Designing a nanobody against a Sphingomonadales phage repressor

The target is a phage repressor protein from Sphingomonadales, possibly just one domain of it. The site is a group of beta strands and neighbouring loops, with both hydrophobic and charged side chains.

Target sequence: MEPAAQRAVLEALMAEQGVSFAELSRVIGRNAAYLQQYVRRGSPRELAERDRALLARFFGVAEARLGGREAEGLAEIARLDVRASAGPGRMADDEAARRPGALSQALLRELGVRPAAASMIRVEGDSMEPTLSDGDEILVDRDRREVRGKGGIYVIRLDGALMVKRLRVALGGVEIVSDNPDWPVKVRALRDVEVIGRVAWLGRALL

Starting nanobody (VHH): DVQLQASGGGSVQAGGSLRLSCVASQNIFDFSSSGWYRQVPGSQRERVALISGSRIKYAGSVEGRFTISRDNAKNSIYLQMNNLKPEDSAVYYCRAALLESYWGQGTQVTVSS

The two are predicted to dock like this:
């Protein structure tokens, strides 16, 4: 967005709310002349990120309307809802209460993943080596539940257990494949497999 | 709905042997990284043995004495415990790890001097 367009949007929002430059400058913790200089003199040429965020919050609009980067916006990605298994000790797995993941909205757009359909989950174990490693964060697209002929990596529920596996279409069902060859391929009836979503992306710390 | 049932614990004198079994209600061991853990009251659960595909790992305190195995046809994993020592006394739990961890209810092992 061009700087002049950003200034015009700010003026329109101010007019809509009936606020003056001086009032709004003080609301964001700047001297009374600050926003008038920005709008009238182009000084500063661009709003500081802090100032833009405060203004967006004040007007209840997206930062992108005031020149924030749309591609820089982060989407908060919920953790996949994981239900506890039966057992004597649920390990400190208020992991489900961990902070949501964050990925850029540009990345989600490139992947074709709606933020509301996106979930993050951490890979446990080595059954998907070398494709997925223990500790990898994976992005699951819950809108993509159809098993395609080429196959793909999915989060599924099978016999009550949640897992990440490669699925391939087969006669009479679906092949459930661990990419690590130490696990056997299993074929199950399609009705036995609840597809939660397709894995679209992984994040891995290399340090 | 996934249920793990651990069994085979009991009392034995030092130097004796026990074999633990863990049976799953489903074919979960076909897909999981699995193992045995033990817990003494007041302490945290510690891993004793891990079987993950063909890879096997043991805690140093049991290496050479304990053997983990998996029988996918019986939906089971086992822990053969030989040359038992009093410090091996604990509740033993089996685990199957996928995106969630599934635990057995535990079986008591007591080794007397």
């Amino acid at each position: 967005m061009e700087p002049a367009a950003q200034r015009a949007v700010l003026e329109a929002l101010m007019a809509e709310q009936g606020v003056s430059f001086a009032e709004l400058s003080r609301v964001i913790g700047r001297n009374a002349a600050y926003l008038q200089q920005y709008v009238r003199r182009g000084s500063p040429r661009e709003l500081a990120e802090r100032d833009r965020a405060l203004l967006a919050r004040f007007f209840g609009v997206a930062e992108a309307r005031l020149g924030g980067r749309e591609a820089e916006g982060l989407a908060e990605i919920a953790r996949l809802d994981v239900r506890a298994s039966a057992g004597p000790g649920r390990m400190a797995d208020d992991e489900a209460a961990r902070r949501p993941g964050a990925l850029s909205q540009a990345l989600l757009r490139e992947l074709g993943v709606r933020p509301a359909a996106a979930s993050m989950i951490r890979v446990e174990g080595d059954s998907m080596e070398p494709t997925l490693s223990d500790g990898d964060e994976i992005l699951v697209d819950r809108d993509r539940r159809e098993v395609r002929g080429k196959g793909g990596i999915y989060v599924i529920r099978l016999d009550g257990a949640l897992m990440v596996k490669r699925l391939r279409v087969a006669l009479g069902g679906v092949e459930i494949v661990s990419d690590n060859p130490d696990w056997p391929v299993k074929v199950r009836a399609l009705r036995d497999v609840e597809v939660i979503g397709r894995v679209a992306w992984l994040g891995r710390a290399l340090l | 709905d996934v249920q793990l049932q651990a069994s085979g614990g009991g009392s034995v004198q030092a130097g004796g042997s026990l074999r633990l079994s863990c049976v799953a209600s489903q074919n979960i061991f076909d897909f999981s990284s699995s193992g045995w853990y033990r817990q003494v009251p007041g302490s945290q659960r510690e891993r004793v043995a891990l079987i993950s595909g063909s890879r096997i790992k043991y805690a140093g305190s049991v290496e050479g004495r304990f053997t983990i195995s998996r029988d996918n046809a019986k939906n089971s994993i086992y822990l053969q415990m030989n040359n038992l020592k009093p410090e091996d006394s604990a509740v033993y739990y089996c685990r199957a790890a996928l995106l969630e961890s599934y635990w057995g209810q535990g079986t008591q092992v007591t080794v007397s001097s």

Numbering runs sequentially along each chain rather than following an antibody scheme. All structures and binding effects here were computed, not observed. Mutations are always in the binder, and each step was compared with the current lead, initially the starting nanobody.

Step 1 was L98->P, and the predicted call was better. Both side chains at this CDR3 position rested against target M163. Next door, binder L99 traded its backbone hydrogen bond with target L162 for one with E124 and gained contact with V123, while binder A97 also reached E124. Proline restricts the backbone, so it may have favored this arrangement. The variant became the current lead.

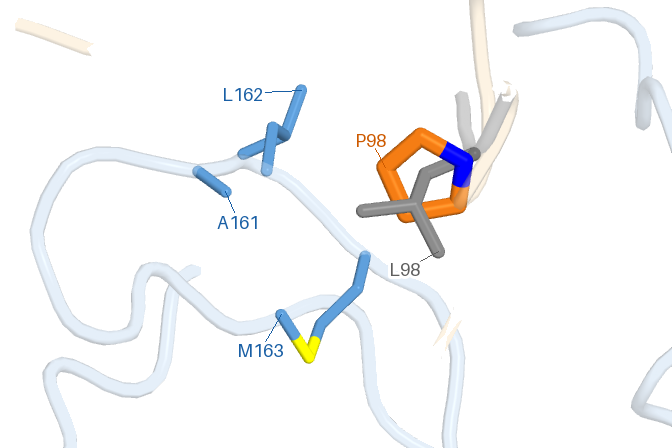
L98->P near target A161, L162 and M163, with the old side chain gray, the new one orange and target residues blue. In every panel, a dashed line is a polar contact in that particular model; the description keeps to bonds found in a majority of the models.

In step 2, the binder bearing S33->G/S101->Y was predicted to underperform the current lead badly. S33 in CDR1 had hydrogen bonded to target D126, and S101 in CDR3 to target E124. The variant could not be placed reliably. Glycine has no hydroxyl and tyrosine holds one much farther out, so either could have been responsible.

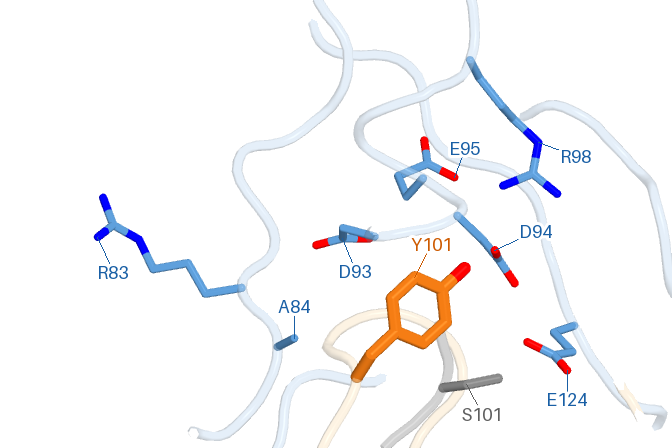
S101->Y with target R83, E95 and E124.

Here is the call for step 3, D30->G/S54->T/E100->F: predicted binding was up. In CDR3, E100 had sat near the like charge of target E124, whereas phenylalanine nestled against target V82, S85, A86, A92, I121 and L162. Position 30 in CDR1 gave up its salt bridge to target K186, and position 54 in CDR2 lost its hydrogen bonds to target D182, which binder R55 now paired with. Swapping repulsion for hydrophobic contact is a plausible explanation, though no mutation was isolated. All three were carried forward.

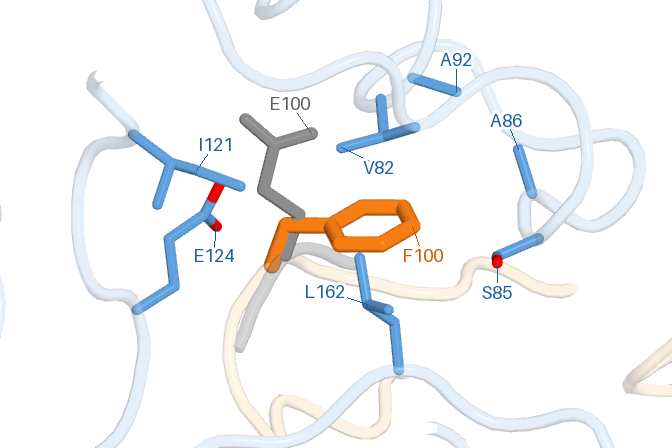
E100->F with target V82, I121, E124 and L162.

Step 4 was S101->D, and the computed call was much worse. Serine had touched target M91 and hydrogen bonded to E124, and the aspartate variant had no dependable bound model. Putting a carboxylate beside a glutamate probably turned a favorable interaction into a repulsive one.

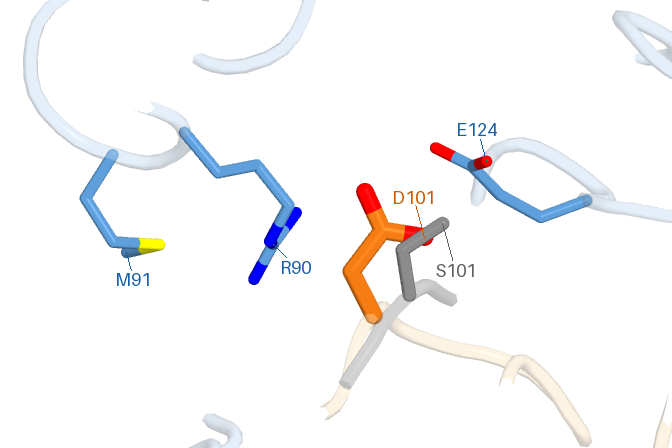
S101->D with target R90, M91 and E124.

In step 5, the binder bearing S33->N/S52->R/R95->K was predicted to fall far below the current lead. S33 had only grazed the target, but S52 in CDR2 had hydrogen bonded to target D126, and R95 in CDR3 had formed a salt bridge with E124. No convincing complex emerged. Basic residues near these acids look sensible, but their size and geometry may not have fitted.

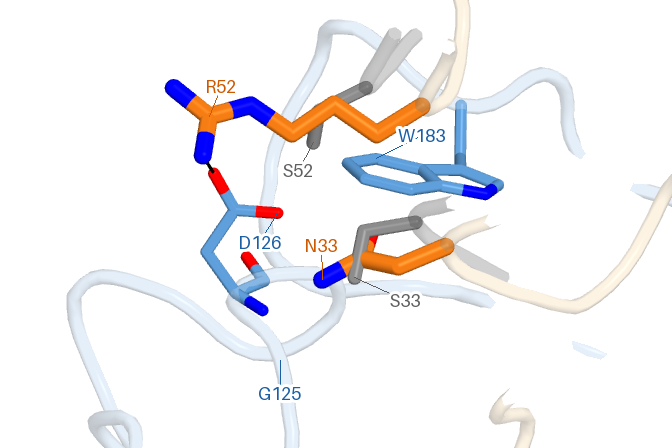
S52->R and S33->N with target G125, D126 and W183.

For step 6, R55->I, predicted binding was down. This CDR2 arginine had formed a salt bridge with target D182, which isoleucine hardly reached. Losing the charge pair was the likely cost, and a new contact between binder S33 and target G125 did not make up for it.

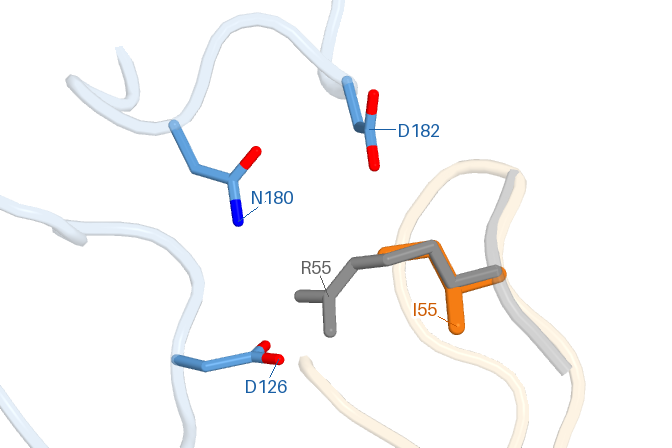
R55->I with target D126, N180 and D182.

Step 7 was R55->D/P98->G, and the predicted call was much worse. The variant had no trustworthy placement. Aspartate reversed the charge that had paired with target D182. Glycine probably loosened CDR3 where P98 had been lying against target M163 and making a backbone hydrogen bond with V164. Both could have contributed.

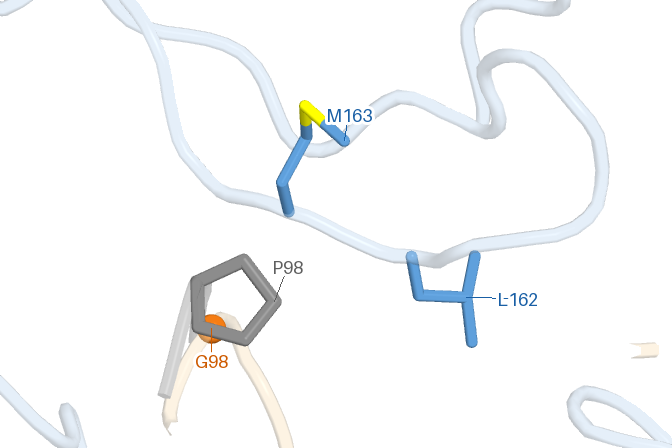
P98->G with target L162 and M163.

In step 8, the binder bearing S52->Y/T54->F/F100->H was predicted to underperform the current lead. Y52 leaned on target D126 and W183 but lost serine's hydrogen bond, while F54 pressed against D182, which threonine had only brushed. H100 kept target V82 and reached E95, but left the rest of phenylalanine's patch, including I121 and L162. Rings against acids and a more polar residue at 100 may each have been poor trades.

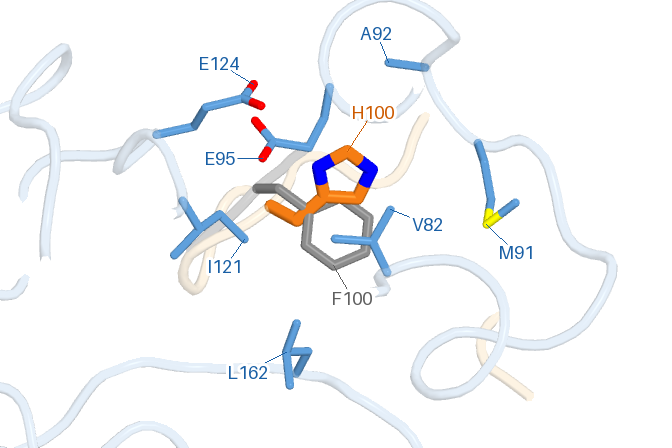
F100->H with target V82, E95, I121 and L162.

Here is the call for step 9, G30->R/S52->R/S101->G: predicted binding was sharply down. Without a reliable complex, the cause stayed open. The mutations removed the serine hydroxyls that had bonded to target D126 and E124, and replaced a glycine near target K186 with a residue of the same charge as that lysine.

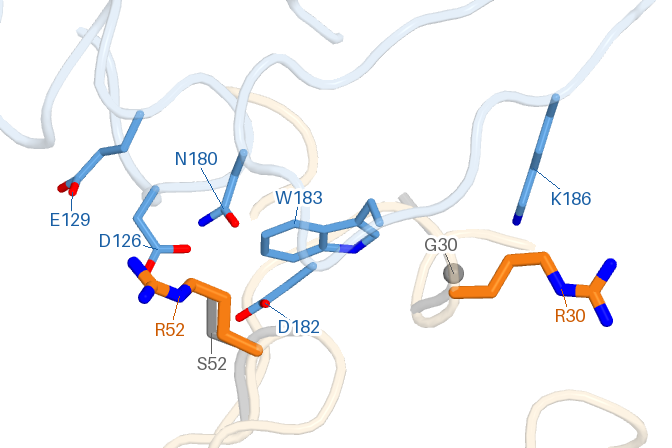
S52->R and G30->R, laid onto the earlier design's pose, with target D126, W183 and K186.

Step 10 was S32->K, and the computed call was much worse. This CDR1 serine had merely skimmed target W183, yet the lysine variant could not be positioned with any certainty. The contacts do not explain so large a drop. Lysine may have been too long for the space, or repelled by target K165.

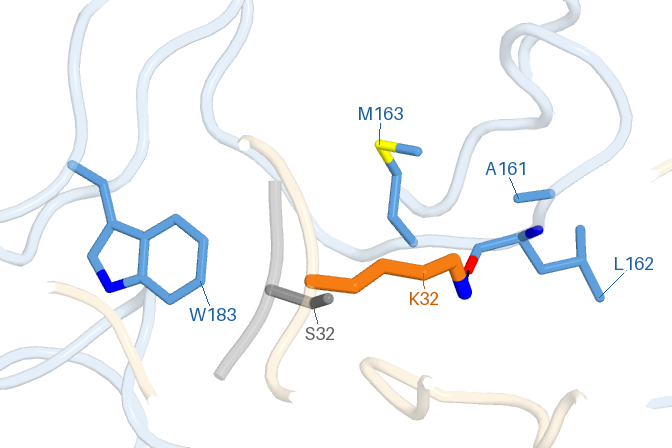
S32->K with target L162, M163 and W183.

In step 11, the binder bearing S32->N/S101->G was predicted to trail the current lead by a wide margin. N32 gained a hydrogen bond to target K165, and G101 bonded to E124 through its backbone but no longer touched M91. Binder V2, I28 and F31 lost packing against target G160, A161 and K165, respectively. The new bond may have come at the price of a poorer fit around CDR1.

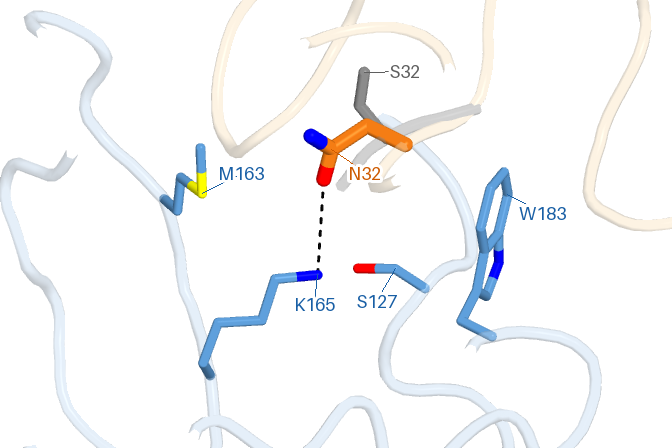
S32->N with target S127, M163, K165 and W183.

For step 12, F31->M/S32->V, predicted binding fell steeply. F31 in CDR1 had lain against target L158, M163, K165 and K186, with a backbone hydrogen bond to K165. The variant gave no credible bound structure. Flexible methionine may have been a poor substitute for the ring, but every replacement of S32 had also fared badly, so the blame could not be assigned.

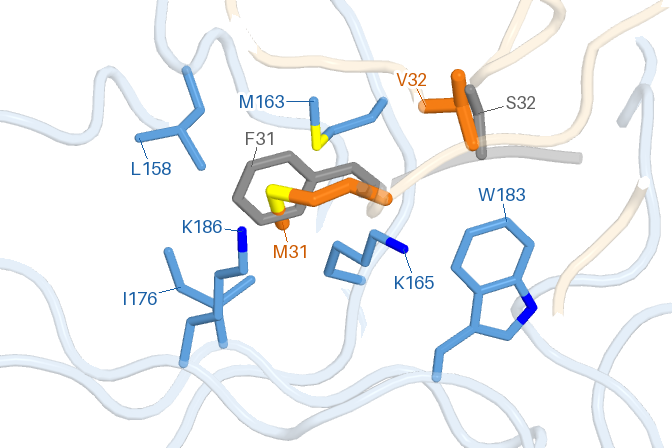
F31->M and S32->V with target L158, M163, K165 and W183.

Step 13 was L99->A, and the predicted call was much worse. This CDR3 leucine had been surrounded by target I121, V123, V155, L162, M163 and V164. Alanine kept the backbone bond to E124 but packed only against M163 and V164, and binder P98 lost its bond to V164. This single mutation is good evidence that leucine served as a hydrophobic anchor.

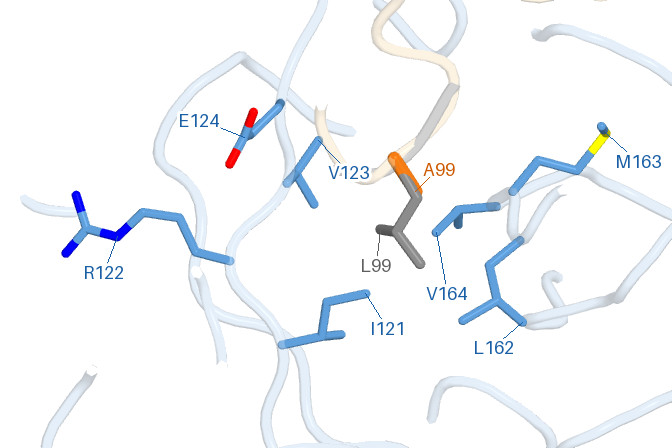
L99->A with target I121, V123, L162, M163 and V164.

In step 14, the binder bearing Q26->E/F100->M was predicted to outperform the current lead. In CDR1, E26 still touched target D159, but exchanged a hydrogen bond to its backbone for a like-charge approach. M100 kept only target V82 and L162 from phenylalanine's patch. Those local changes do not explain the gain. It may have come from the framework, where binder D1 gained a salt bridge with target R157 and binder V2 a backbone bond with G160. Both mutations were kept.

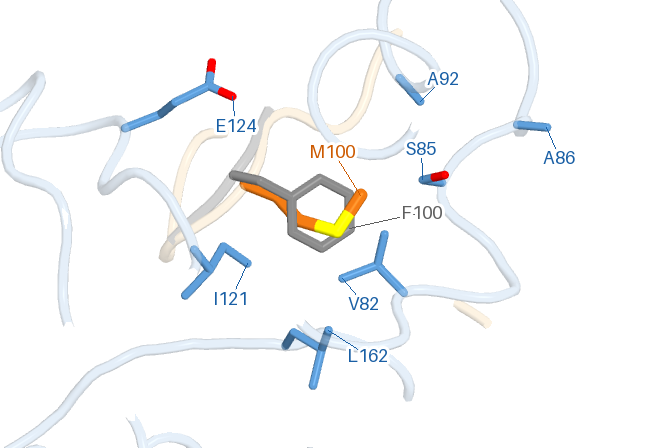
F100->M with target V82, I121 and L162.

Here is the call for step 15, A97->D/P98->I: predicted binding was far lower. A97 in CDR3 had sat against target E124, so aspartate probably brought two acids together. Isoleucine also removed the proline constraint beside target M163 and V164. No reliable complex was obtained, and the two effects could not be separated.

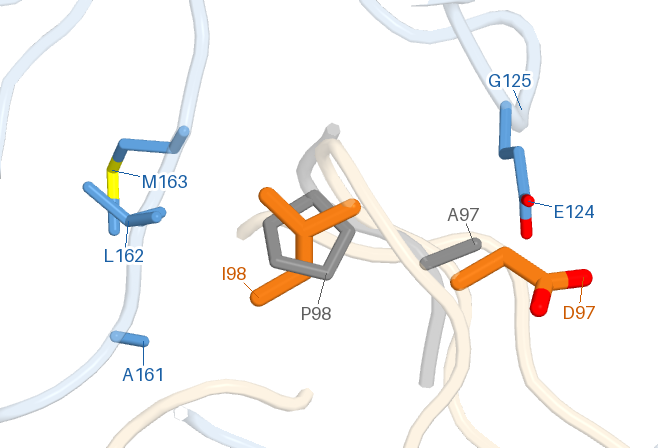
P98->I and A97->D with target E124, L162 and M163.

Step 16 was M100->L, and the computed call was no real difference. Leucine retained target V82 and L162 and added E95 and I121. The extra contacts brought no clear benefit, suggesting that either hydrophobic side chain suited the patch. Methionine stayed.

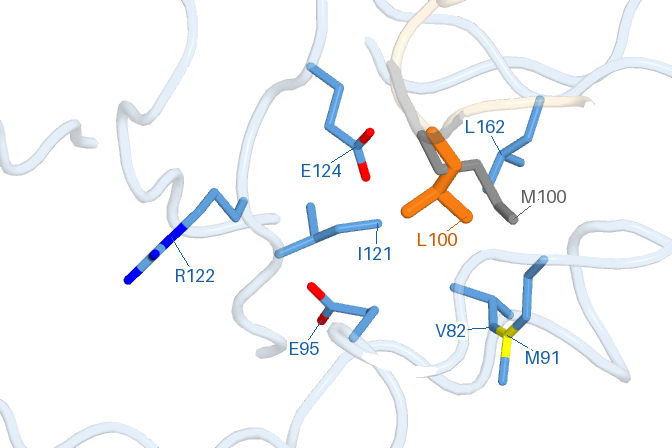
M100->L with target V82, E95, I121 and L162.

In step 17, the binder bearing E26->Q/P98->S/S101->D was predicted to do far worse than the current lead, and its placement was unresolved. Glutamine removed the like charge near target D159, but the proline against M163 was gone and an acid replaced the serine bonded to E124. S101->D had been very damaging alone, so it may have been enough here.

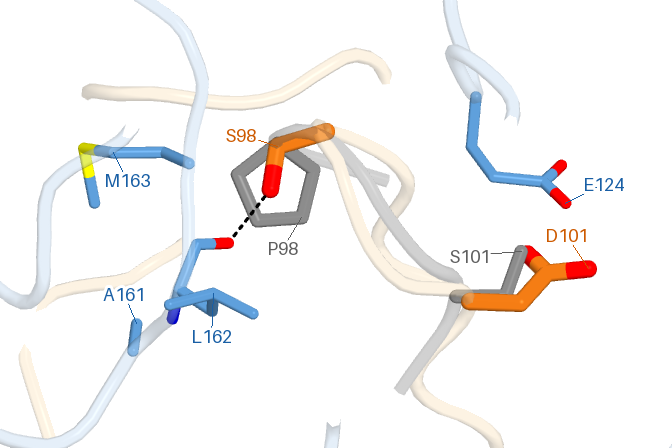
P98->S and S101->D with target E124, L162 and M163.

For step 18, N27->I, predicted binding was down. This CDR1 position went from faint contact with target K186 to faint contact with D159. Meanwhile, binder D1 and V2 lost their bonds to target R157 and G160, so the cost was probably indirect.

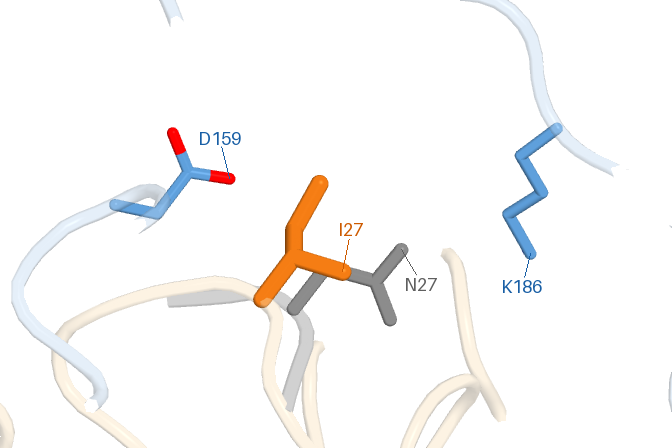
N27->I with target D159 and K186.

The best design overall came from step 14. It carried Q26->E/D30->G/S54->T/L98->P/E100->M and was predicted to bind far better than the start, with a confidently modelled interface.

Final sequence: DVQLQASGGGSVQAGGSLRLSCVASENIFGFSSSGWYRQVPGSQRERVALISGTRIKYAGSVEGRFTISRDNAKNSIYLQMNNLKPEDSAVYYCRAAPLMSYWGQGTQVTVSS

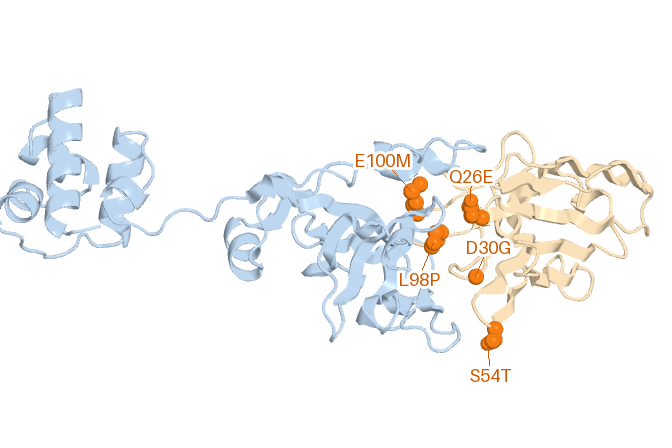
The final complex, with the target pale blue, the binder pale orange and side chains that differ from the start as orange spheres.

For this target, the predictions favor a CDR3 with proline at 98 and leucine at 99, bonded through the backbone to target V164 and E124, with the leucine filling the hydrophobic cluster around V123, V155 and L162. At 100 they favor a hydrophobic residue against target V82 and L162, with methionine and leucine about equal. Target E124 was well served by binder R95, A97 and S101.

Outside CDR3, they favor keeping F31 against target L158 and M163, a small serine at 32, and S52 bonded to target D126, although 31 and 52 were never changed alone. R55 also looked worth keeping, though its salt bridge to target D182 was absent from the final model, as did N27, which may support the contacts of binder D1 and V2. The predictions argue against acids beside target E124, larger residues at 32, and trimming L99.